# Worked problems on a designed binder for a plasmid stabilization protein

## How the starting design sits

The target is a plasmid stabilization protein from Phyllobacteriaceae; the sequence shown may be one domain of it. The binder is a 73-residue minibinder.

Target sequence: MLVVTPRAARDLDDIHSYIAHDDPSAANDVMRRLVKALKMIAERPAIGRQGATGARRHEWSVPGLPYLIPYRVEAERVIILRVFHTARLRPLDWS

Starting design: DFFNEYAEKKGLYLIPVEDPEKGPGMLIIYKNGKHKVIYADDPRMEVFMLFLKNPKKYKEEFKEAVDELAKEQ

A model of the two together, with the target as the first chain:
Amino acid sequence: MLVVTPRAARDLDDIHSYIAHDDPSAANDVMRRLVKALKMIAERPAIGRQGATGARRHEWSVPGLPYLIPYRVEAERVIILRVFHTARLRPLDWS
Amino acid sequence: DFFNEYAEKKGLYLIPVEDPEKGPGMLIIYKNGKHKVIYADDPRMEVFMLFLKNPKKYKEEFKEAVDELAKEQ
Repeated sequence: MLVVTPRAARDLDDIHSYIAHDDPSAANDVMRRLVKALKMIAERPAIGRQGATGARRHEWSVPGLPYLIPYRVEAERVIILRVFHTARLRPLDWS
Repeated sequence: DFFNEYAEKKGLYLIPVEDPEKGPGMLIIYKNGKHKVIYADDPRMEVFMLFLKNPKKYKEEFKEAVDELAKEQ
């Protein structure tokens, strides 16, 4: 099952709002592509590389967009931890 | 899958949320960029949880909940 943290939900809203200020159509397109990426991670959780902080944590760089999606795999679910721009420094404690 | 396809048809995305304080929730993202999160105090949250557990049994209730949310844009 795909699940997002409250922080990941805020990240998605912030991304959409930032882009929508200048180009609402582009913001909608980015949101659709990000949601598609989240669903693909849930379907194939092994596609992301392991993150530096542990074996249960993975990262997926969204093809064609400058976003990185760290996530965790549990027995019955995939938990999206963040959605953030690849030009930012990664938080050490995003889990 | 019907969960995602029906919601997109109605102009919204549904993403389950795990909140340590409020419990299970649903992030609802509208195509115009607005969003909201519902939790157990919203009766539609129970419908979503029942549907995810038993889609065949709760398919019509799910459609009604999505239709109602789509009107709240």

No laboratory has tested any of this: structures are computed, and each effect is called from how a structure prediction model rates the interface.

In the starting model, binder strand 1 runs beside the target's first strand. The backbone of binder P16 hydrogen-bonds with the backbone of target V4, I15 rests on V4, V17 and D19 touch P6, and E18 forms a salt bridge with R77. Binder helix 1 reaches target K39 through N4 and E8. Strand 2 places L27 on A9 and I29 on M31, while H35 on strand 3 meets D13.

Each variant is compared with the incumbent, the best design so far. If it is predicted to be better, it becomes the incumbent and its mutations are carried forward; otherwise they are dropped.

## Strand 1 along the target's first strand

Evaluate V to W at position 17: better binder, worse binder, or equivalent? In the incumbent, V17 on strand 1 packs against target P6.

Result: Worse binder, by prediction. The model finds no trustworthy placement for W17, so its new contacts cannot be read. Tryptophan is far larger than valine, and that bulk may not fit beside P6.

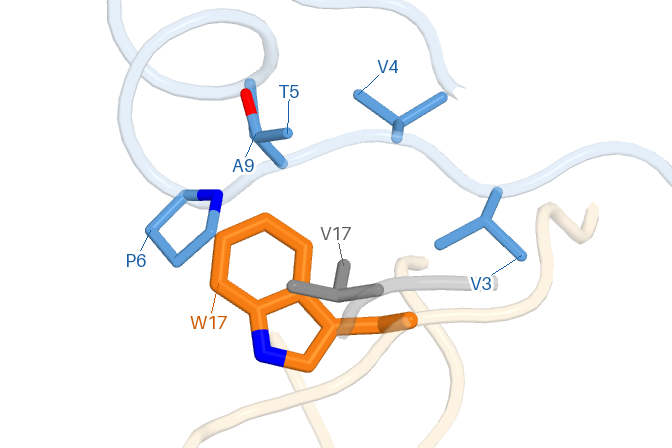
Close-up of V to W at position 17, with the old side chain gray, the new one orange, and target residues V3, V4, T5, P6 and A9 blue. Each close-up shows one of several predicted models, with close polar atoms joined by dashes; only those that persist from model to model count as bonds in the text.

In short, what is the expected effect on binding of P to R at position 16 together with D to E at position 19? P16 pairs backbone to backbone with target V4, and D19, in the loop after strand 1, leans on P6.

Result: Expected to diminish binding. Neither new residue is placed reliably. Arginine brings length and charge where proline had neither, which may disturb the strand, but the two mutations cannot be judged apart.

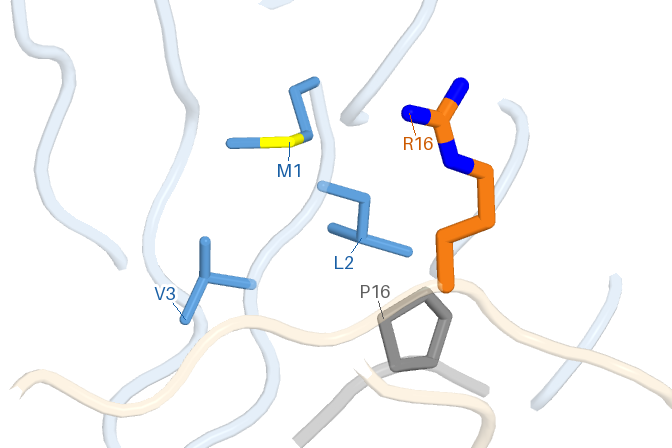
Close-up of P to R at position 16, with target residues M1, L2 and V3.

What happens to binding of the target when the binder carries Y to K at position 13? Y13, on strand 1, hydrogen-bonds to target R32 and packs on R32 and V35.

Result: Binding probably deteriorates, according to the model, which gives K13 no dependable position. Lysine puts a positive charge near the positive R32, so repulsion is a plausible reason.

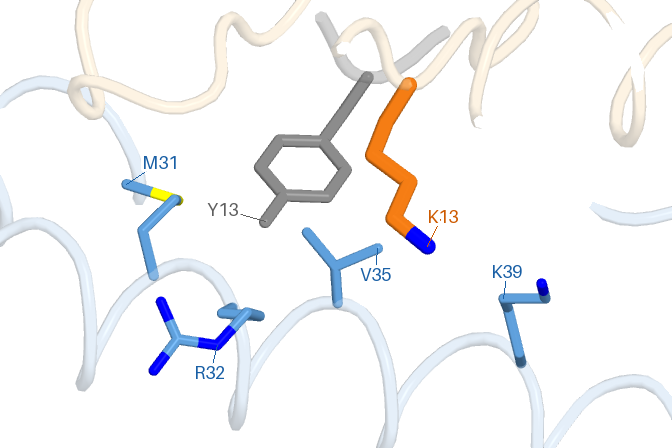
Close-up of Y to K at position 13, with target residues M31, R32, V35 and K39.

Does a variant with N to H at position 4, I to T at 15, P to K at 16 and N to I at 32 reduce the binder's affinity for the target? N4 on helix 1 rests on target K39, I15 covers V4, P16 pairs with the backbone of V4, and N32, in the loop after strand 2, only grazes H16 and N28.

Result: Yes, predicted affinity seems to decrease. None of the four new residues has a reliable modelled position. Threonine is more polar than isoleucine, and lysine adds charge beside it, so strand 1 may lose greasy contact, though the blame cannot be divided among four mutations.

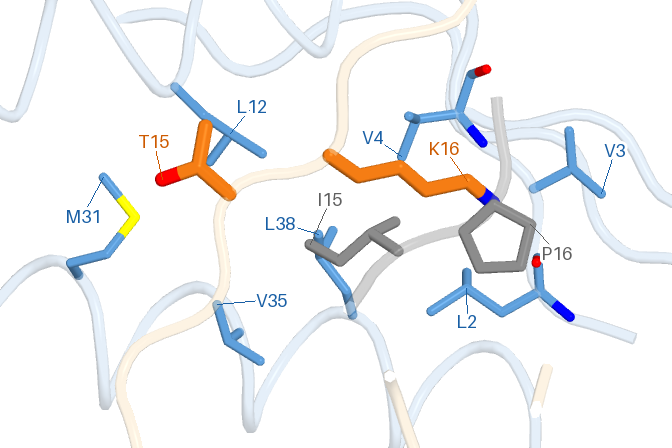
Close-up of P to K at position 16 and I to T at position 15, the variant laid onto the earlier design's pose, with target residues L2, V3, V4, L12, M31, V35 and L38.

## Helix 1, strand 1 and strand 3 around K39, V35 and D13

Do E to T at position 8 and V to Y at position 17, made together, do anything to binding at all? E8 on helix 1 holds a salt bridge with target K39, and V17 sits on P6.

Result: Yes, the prediction is that they weaken it. The new contacts are not modelled with confidence. Threonine has no charge to offer K39 and tyrosine is much bulkier than valine; either change could contribute.

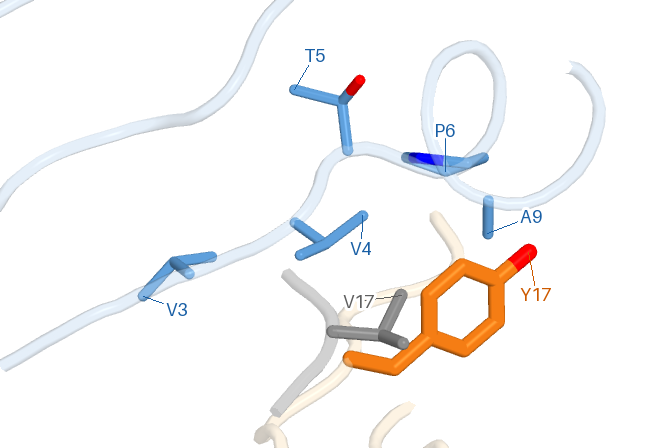
Close-up of V to Y at position 17, with target residues V3, V4, T5, P6 and A9.

Evaluate Y to N at position 13: better binder, worse binder, or equivalent? The incumbent still has Y13, with its hydrogen bond to target R32 and its packing on R32 and V35.

Result: Better binder, by prediction, and the new incumbent. N13 now packs on V35 and K39, giving up R32, and E18 gains contact with V3. A compact, uncharged polar side chain may suit this spot better than a large ring.

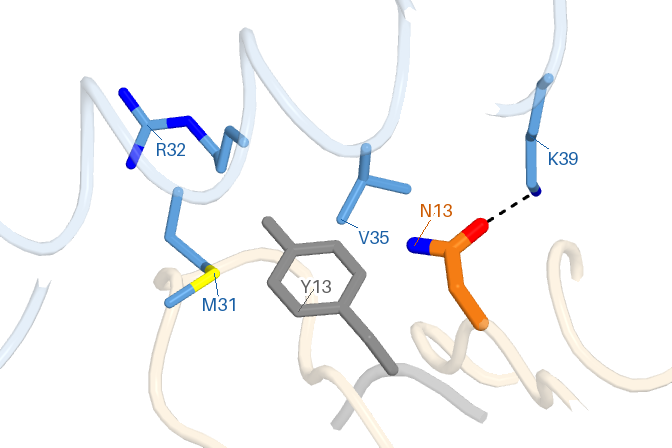
Close-up of Y to N at position 13, with target residues M31, R32, V35 and K39.

What is the expected effect on binding of E to K at position 8 combined with H to S at position 35? E8 has its salt bridge with target K39. H35 on strand 3 hydrogen-bonds to D13 and packs on D13 and H16.

Result: Expected to enhance binding, by a large margin, so both mutations are carried forward. Yet K8 has no steady target contact and S35 only grazes D13. Elsewhere, L27 gains V4 and A9, and the backbone of K31 gains a hydrogen bond to N28. Against that, N13 loses K39, V17 loses V4, and the backbone of N32 lets go of N28. These mixed changes do not explain so large a gain.

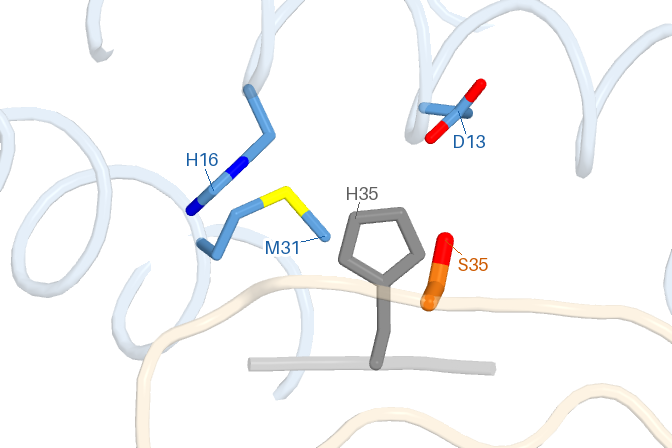
Close-up of H to S at position 35, with target residues D13, H16 and M31.

What happens to binding of the target when the binder carries N to F at position 13 and V to A at position 17? In the incumbent, N13 packs on target V35 and hydrogen-bonds to K39, while V17 packs on P6.

Result: Binding probably deteriorates, and the predicted drop is large. F13 still covers V35 and K39 but has no polar group for a hydrogen bond, and A17 merely brushes V3 and V4. P16 gains M1, K8 comes near the like-charged K39, and the backbone of K34 loses its hydrogen bond to H16. The small alanine probably leaves less greasy contact, but its share of the loss is unknown.

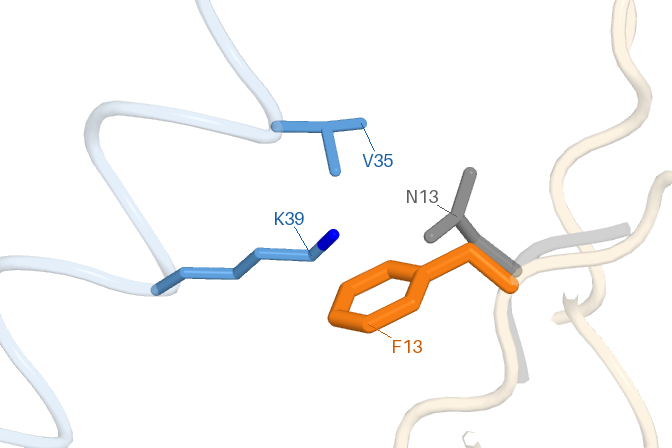
Close-up of N to F at position 13, with target residues V35 and K39.

## The polar rim: R77, H16, K39 and D13

Does E to Y at position 18 reduce the binder's affinity for the target? E18, on strand 1, packs on target V3, pairs backbone to backbone with V4 and forms a salt bridge with R77.

Result: Yes, predicted affinity seems to decrease, and by a lot. Y18 has only passing contact with V3, V4 and P6; V17 gains V4, while the backbone of K34 loses H16. Tyrosine's bulky ring may fit poorly here, and the pairing with V4 is lost with the swap.

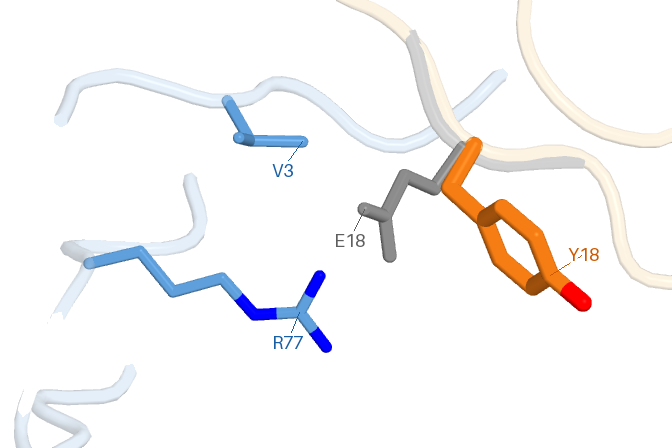
Close-up of E to Y at position 18, with target residues V3 and R77.

Does a variant with I to T at position 29, K to R at 31, N to F at 32 and Y to P at 39 do anything to binding at all? I29 on strand 2 packs on target M31 and V35. The backbones of K31 and N32 hydrogen-bond to N28 and H16 respectively, and Y39 lightly touches P6.

Result: Yes, it is predicted to weaken it greatly. No replacement is placed with confidence. Threonine is a poorer greasy partner for M31 and V35 than isoleucine, which may matter, but any of the four could be responsible.

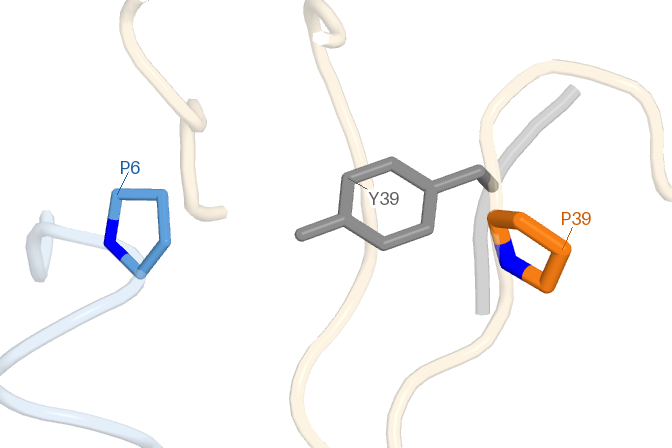
Close-up of Y to P at position 39, the variant laid onto the earlier design's pose, with target residue P6.

Evaluate E to K at position 18: better binder, worse binder, or equivalent? E18 again starts with its V3 contact, its backbone pairing with V4 and its salt bridge to target R77.

Result: Worse binder, with a large predicted loss. The model offers no reliable view of K18. The mutation swaps a negative charge for a positive one facing the positive R77, so attraction probably turns into repulsion.

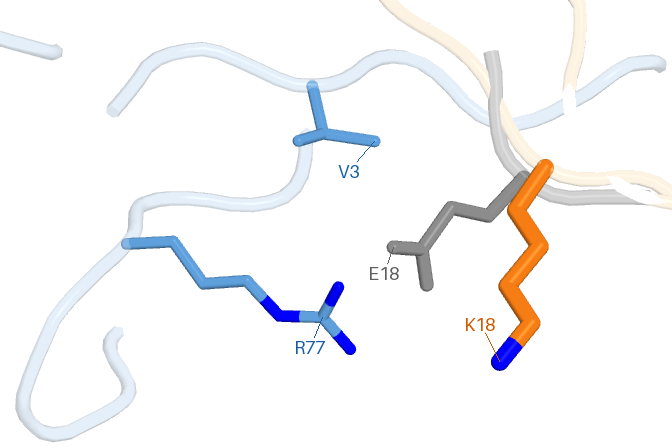
Close-up of E to K at position 18, the variant laid onto the earlier design's pose, with target residues V3 and R77.

What is the expected effect on binding of K to E at position 8, S to T at 35, V to A at 47 and M to E at 49, all together? K8 has no steady target contact and S35 only skims D13. V47 and M49, on helix 2, do not steadily touch the target.

Result: Expected to enhance binding, and all four mutations enter the new incumbent. E8 regains the salt bridge with K39, and T35 hydrogen-bonds to D13 and packs on it. Positions 47 and 49 still make no steady contact, and the backbone of K34 loses H16. The opposite charges of E8 and K39 plausibly help, but no single mutation can be credited.

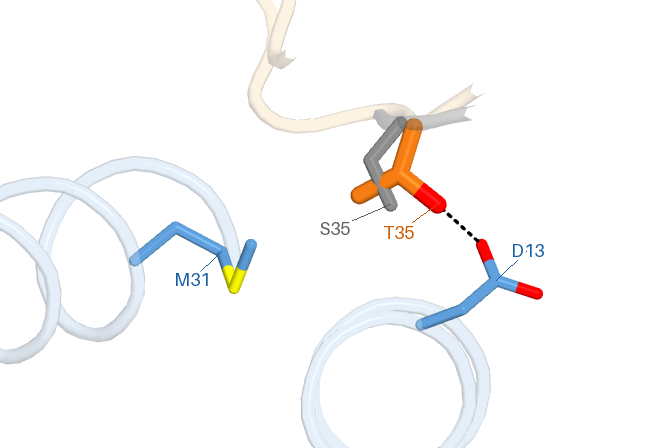
Close-up of S to T at position 35, with target residues D13 and M31.

## The greasy patch at V4, P6 and A9, with R77 beside it

What happens to binding of the target when the binder carries V to W at position 17 and V to M at position 37? V17 packs on target V4 and P6, and V37 on strand 3 lightly touches A9.

Result: Binding probably deteriorates, with a large predicted drop. W17 keeps V4 and P6, and M37 now packs on A9, but E18 loses both its V3 contact and its backbone pairing with V4. The added bulk may disturb strand 1, though which mutation does so is not settled.

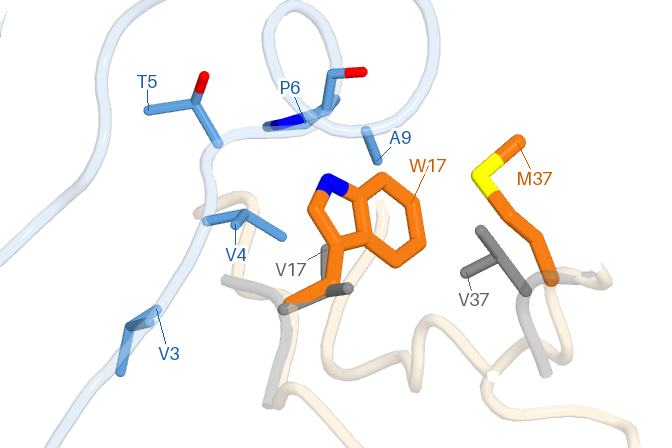
Close-up of V to W at position 17 and V to M at position 37, with target residues V3, V4, T5, P6 and A9.

Does combining E to L at position 18, N to Q at 32, T to R at 35 and Y to M at 39 reduce the binder's affinity for the target? E18 has its V3, V4 and R77 contacts, the backbone of N32 hydrogen-bonds to H16, T35 hydrogen-bonds to D13 and packs on it, and Y39 grazes P6.

Result: Yes, predicted affinity seems to decrease sharply. Still, L18 keeps the V4 pairing and packs on V3, R77 and I79. R35 forms a salt bridge with D13, hydrogen-bonds to H16 and packs on both. The backbone of Q32 switches to N28, and M39 touches nothing steadily. Nearby, I15 trades V3 for V35, P16 gains V3, L27 loses V4 and K34 loses H16. The contacts do not account for the size of the fall.

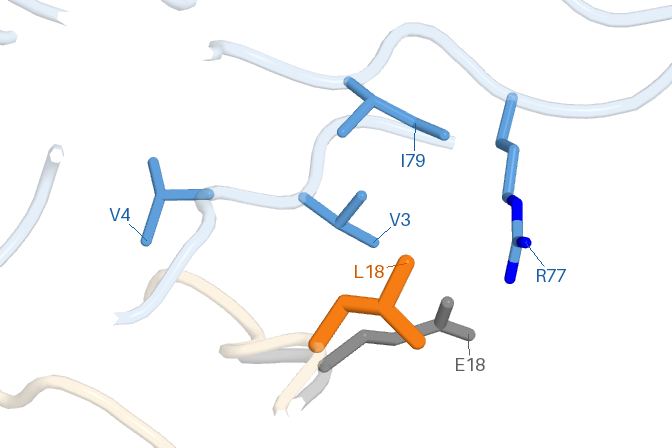
Close-up of E to L at position 18, with target residues V3, V4, R77 and I79.

Do I to E at position 15 and L to Q at position 27, made together, do anything to binding at all? I15 packs on target L2, V3 and V4, and L27 on strand 2 packs on V4 and A9.

Result: Yes, the model expects them to weaken it greatly, and it cannot place either new side chain reliably. Both mutations put polar groups, one of them charged, against greasy target residues, a likely mismatch.

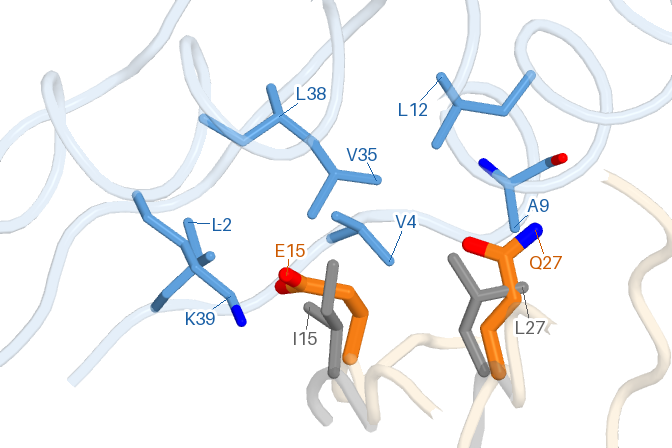
Close-up of I to E at position 15 and L to Q at position 27, the variant laid onto the earlier design's pose, with target residues L2, V4, A9, L12, V35, L38 and K39.

Evaluate V to K at position 17 with D to W at position 19: better binder, worse binder, or equivalent? V17 packs on target V4 and P6, and D19 packs on P6.

Result: Worse binder, by a large predicted margin, with no dependable contacts for K17 or W19. Lysine's charge is a poor match for V4 and P6, but tryptophan's bulk could be equally to blame.

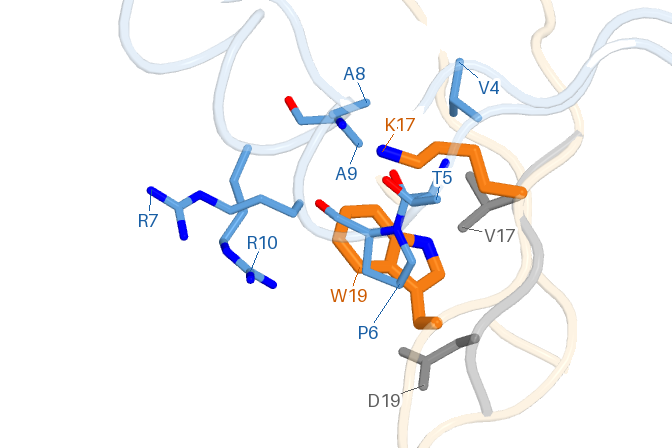
Close-up of V to K at position 17 and D to W at position 19, the variant laid onto the earlier design's pose, with target residues V4, T5, P6, R7, A8, A9 and R10.

What is the expected effect on binding of E to M at position 18? E18 packs on target V3, pairs with the backbone of V4 and bridges to R77.

Result: Expected to have no real effect, so the incumbent stays. M18 keeps the pairing with V4 and packs on I79, while P16 gains V3. Methionine cannot form the salt bridge, but its greasy contact may make up for it.

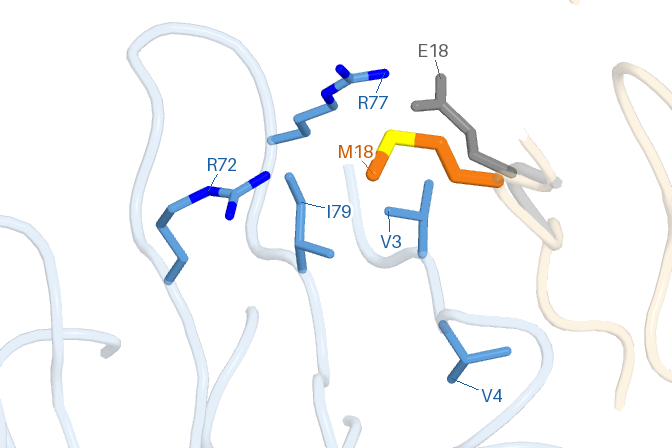
Close-up of E to M at position 18, with target residues V3, V4, R72, R77 and I79.

What happens to binding of the target when the binder carries V to L at position 17? V17 packs on target V4 and P6.

Result: Binding probably stays level, and the incumbent is kept. L17 covers V4, T5 and P6, while I15 loses V3 and K34 loses H16. Leucine is greasy like valine and only slightly larger, so the patch probably tolerates it.

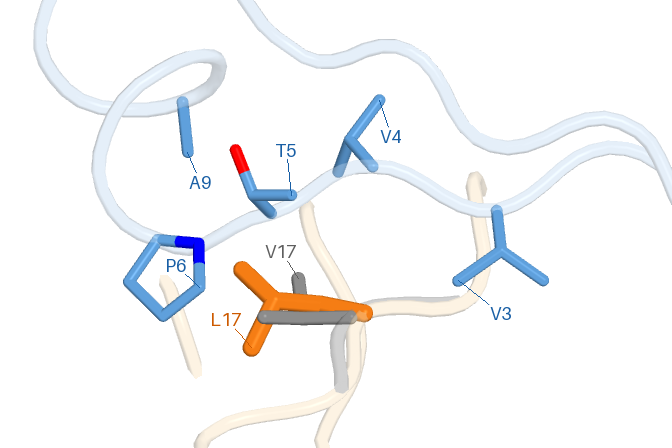
Close-up of V to L at position 17, with target residues V3, V4, T5, P6 and A9.

Does E to N at position 18 with L to R at position 27 reduce the binder's affinity for the target? E18 has its V3, V4 and R77 contacts, and L27 packs on V4 and A9.

Result: Yes, predicted affinity seems to decrease, and strongly. Neither new residue has a reliable placement. Arginine sets a charge against the greasy V4 and A9, a probable cost, though asparagine's part cannot be separated.

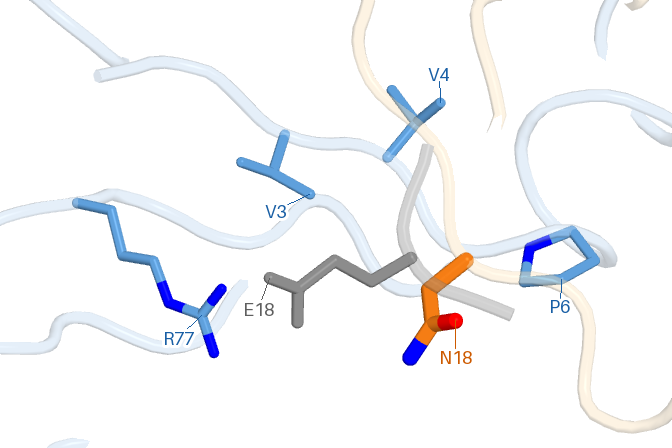
Close-up of E to N at position 18, the variant laid onto the earlier design's pose, with target residues V3, V4, P6 and R77.

## What this target wants from a binder

The overall best is the variant that brought in E8, T35, A47 and E49 on top of N13. It differs from the starting design by Y to N at 13, H to T at 35, V to A at 47 and M to E at 49, and it is predicted to be far better than that start.

Final design: DFFNEYAEKKGLNLIPVEDPEKGPGMLIIYKNGKTKVIYADDPRMEAFELFLKNPKKYKEEFKEAVDELAKEQ

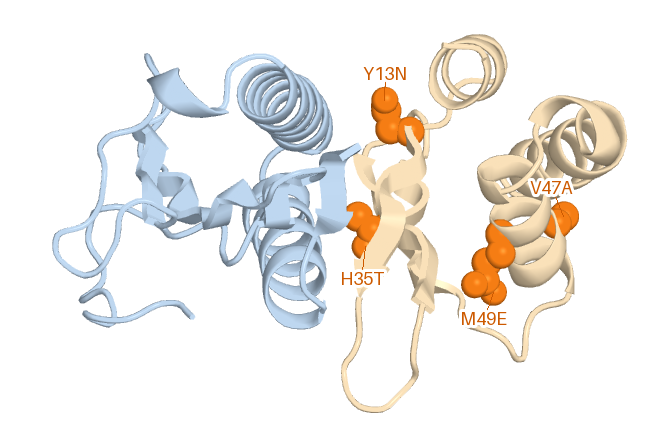
The whole final complex, with the target pale blue, the binder pale orange, and the side chains that differ from the start as orange spheres.

The predictions favor a greasy core facing target L2, V3, V4, P6 and A9. Position 17 wants a mid-sized greasy side chain: valine and leucine come out level, while tryptophan alone is worse. Alanine, tyrosine and lysine also fared badly there, but always with a partner mutation. Isoleucine at 15 and leucine at 27 look worth keeping, since every variant with a more polar residue at either place lost ground, again in combination. The same caution applies to P16 and D19.

Position 18 accepts glutamate, which pairs with R77, or methionine, which reaches I79. Both keep the backbone pairing with V4. Lysine and tyrosine are each far worse on their own, so avoid a positive charge or a bulky ring there.

Position 13, near V35 and K39, favors asparagine over tyrosine, and lysine is worse than tyrosine. Phenylalanine also did poorly, though alongside another mutation.

At the rim, glutamate at 8 suits K39 and threonine at 35 suits D13, but neither was tested alone, and one large predicted gain came while the E8 salt bridge was absent. That bridge is therefore best treated as helpful rather than essential. The benefit of the helix 2 mutations, which make no steady contact with the target, remains unproven.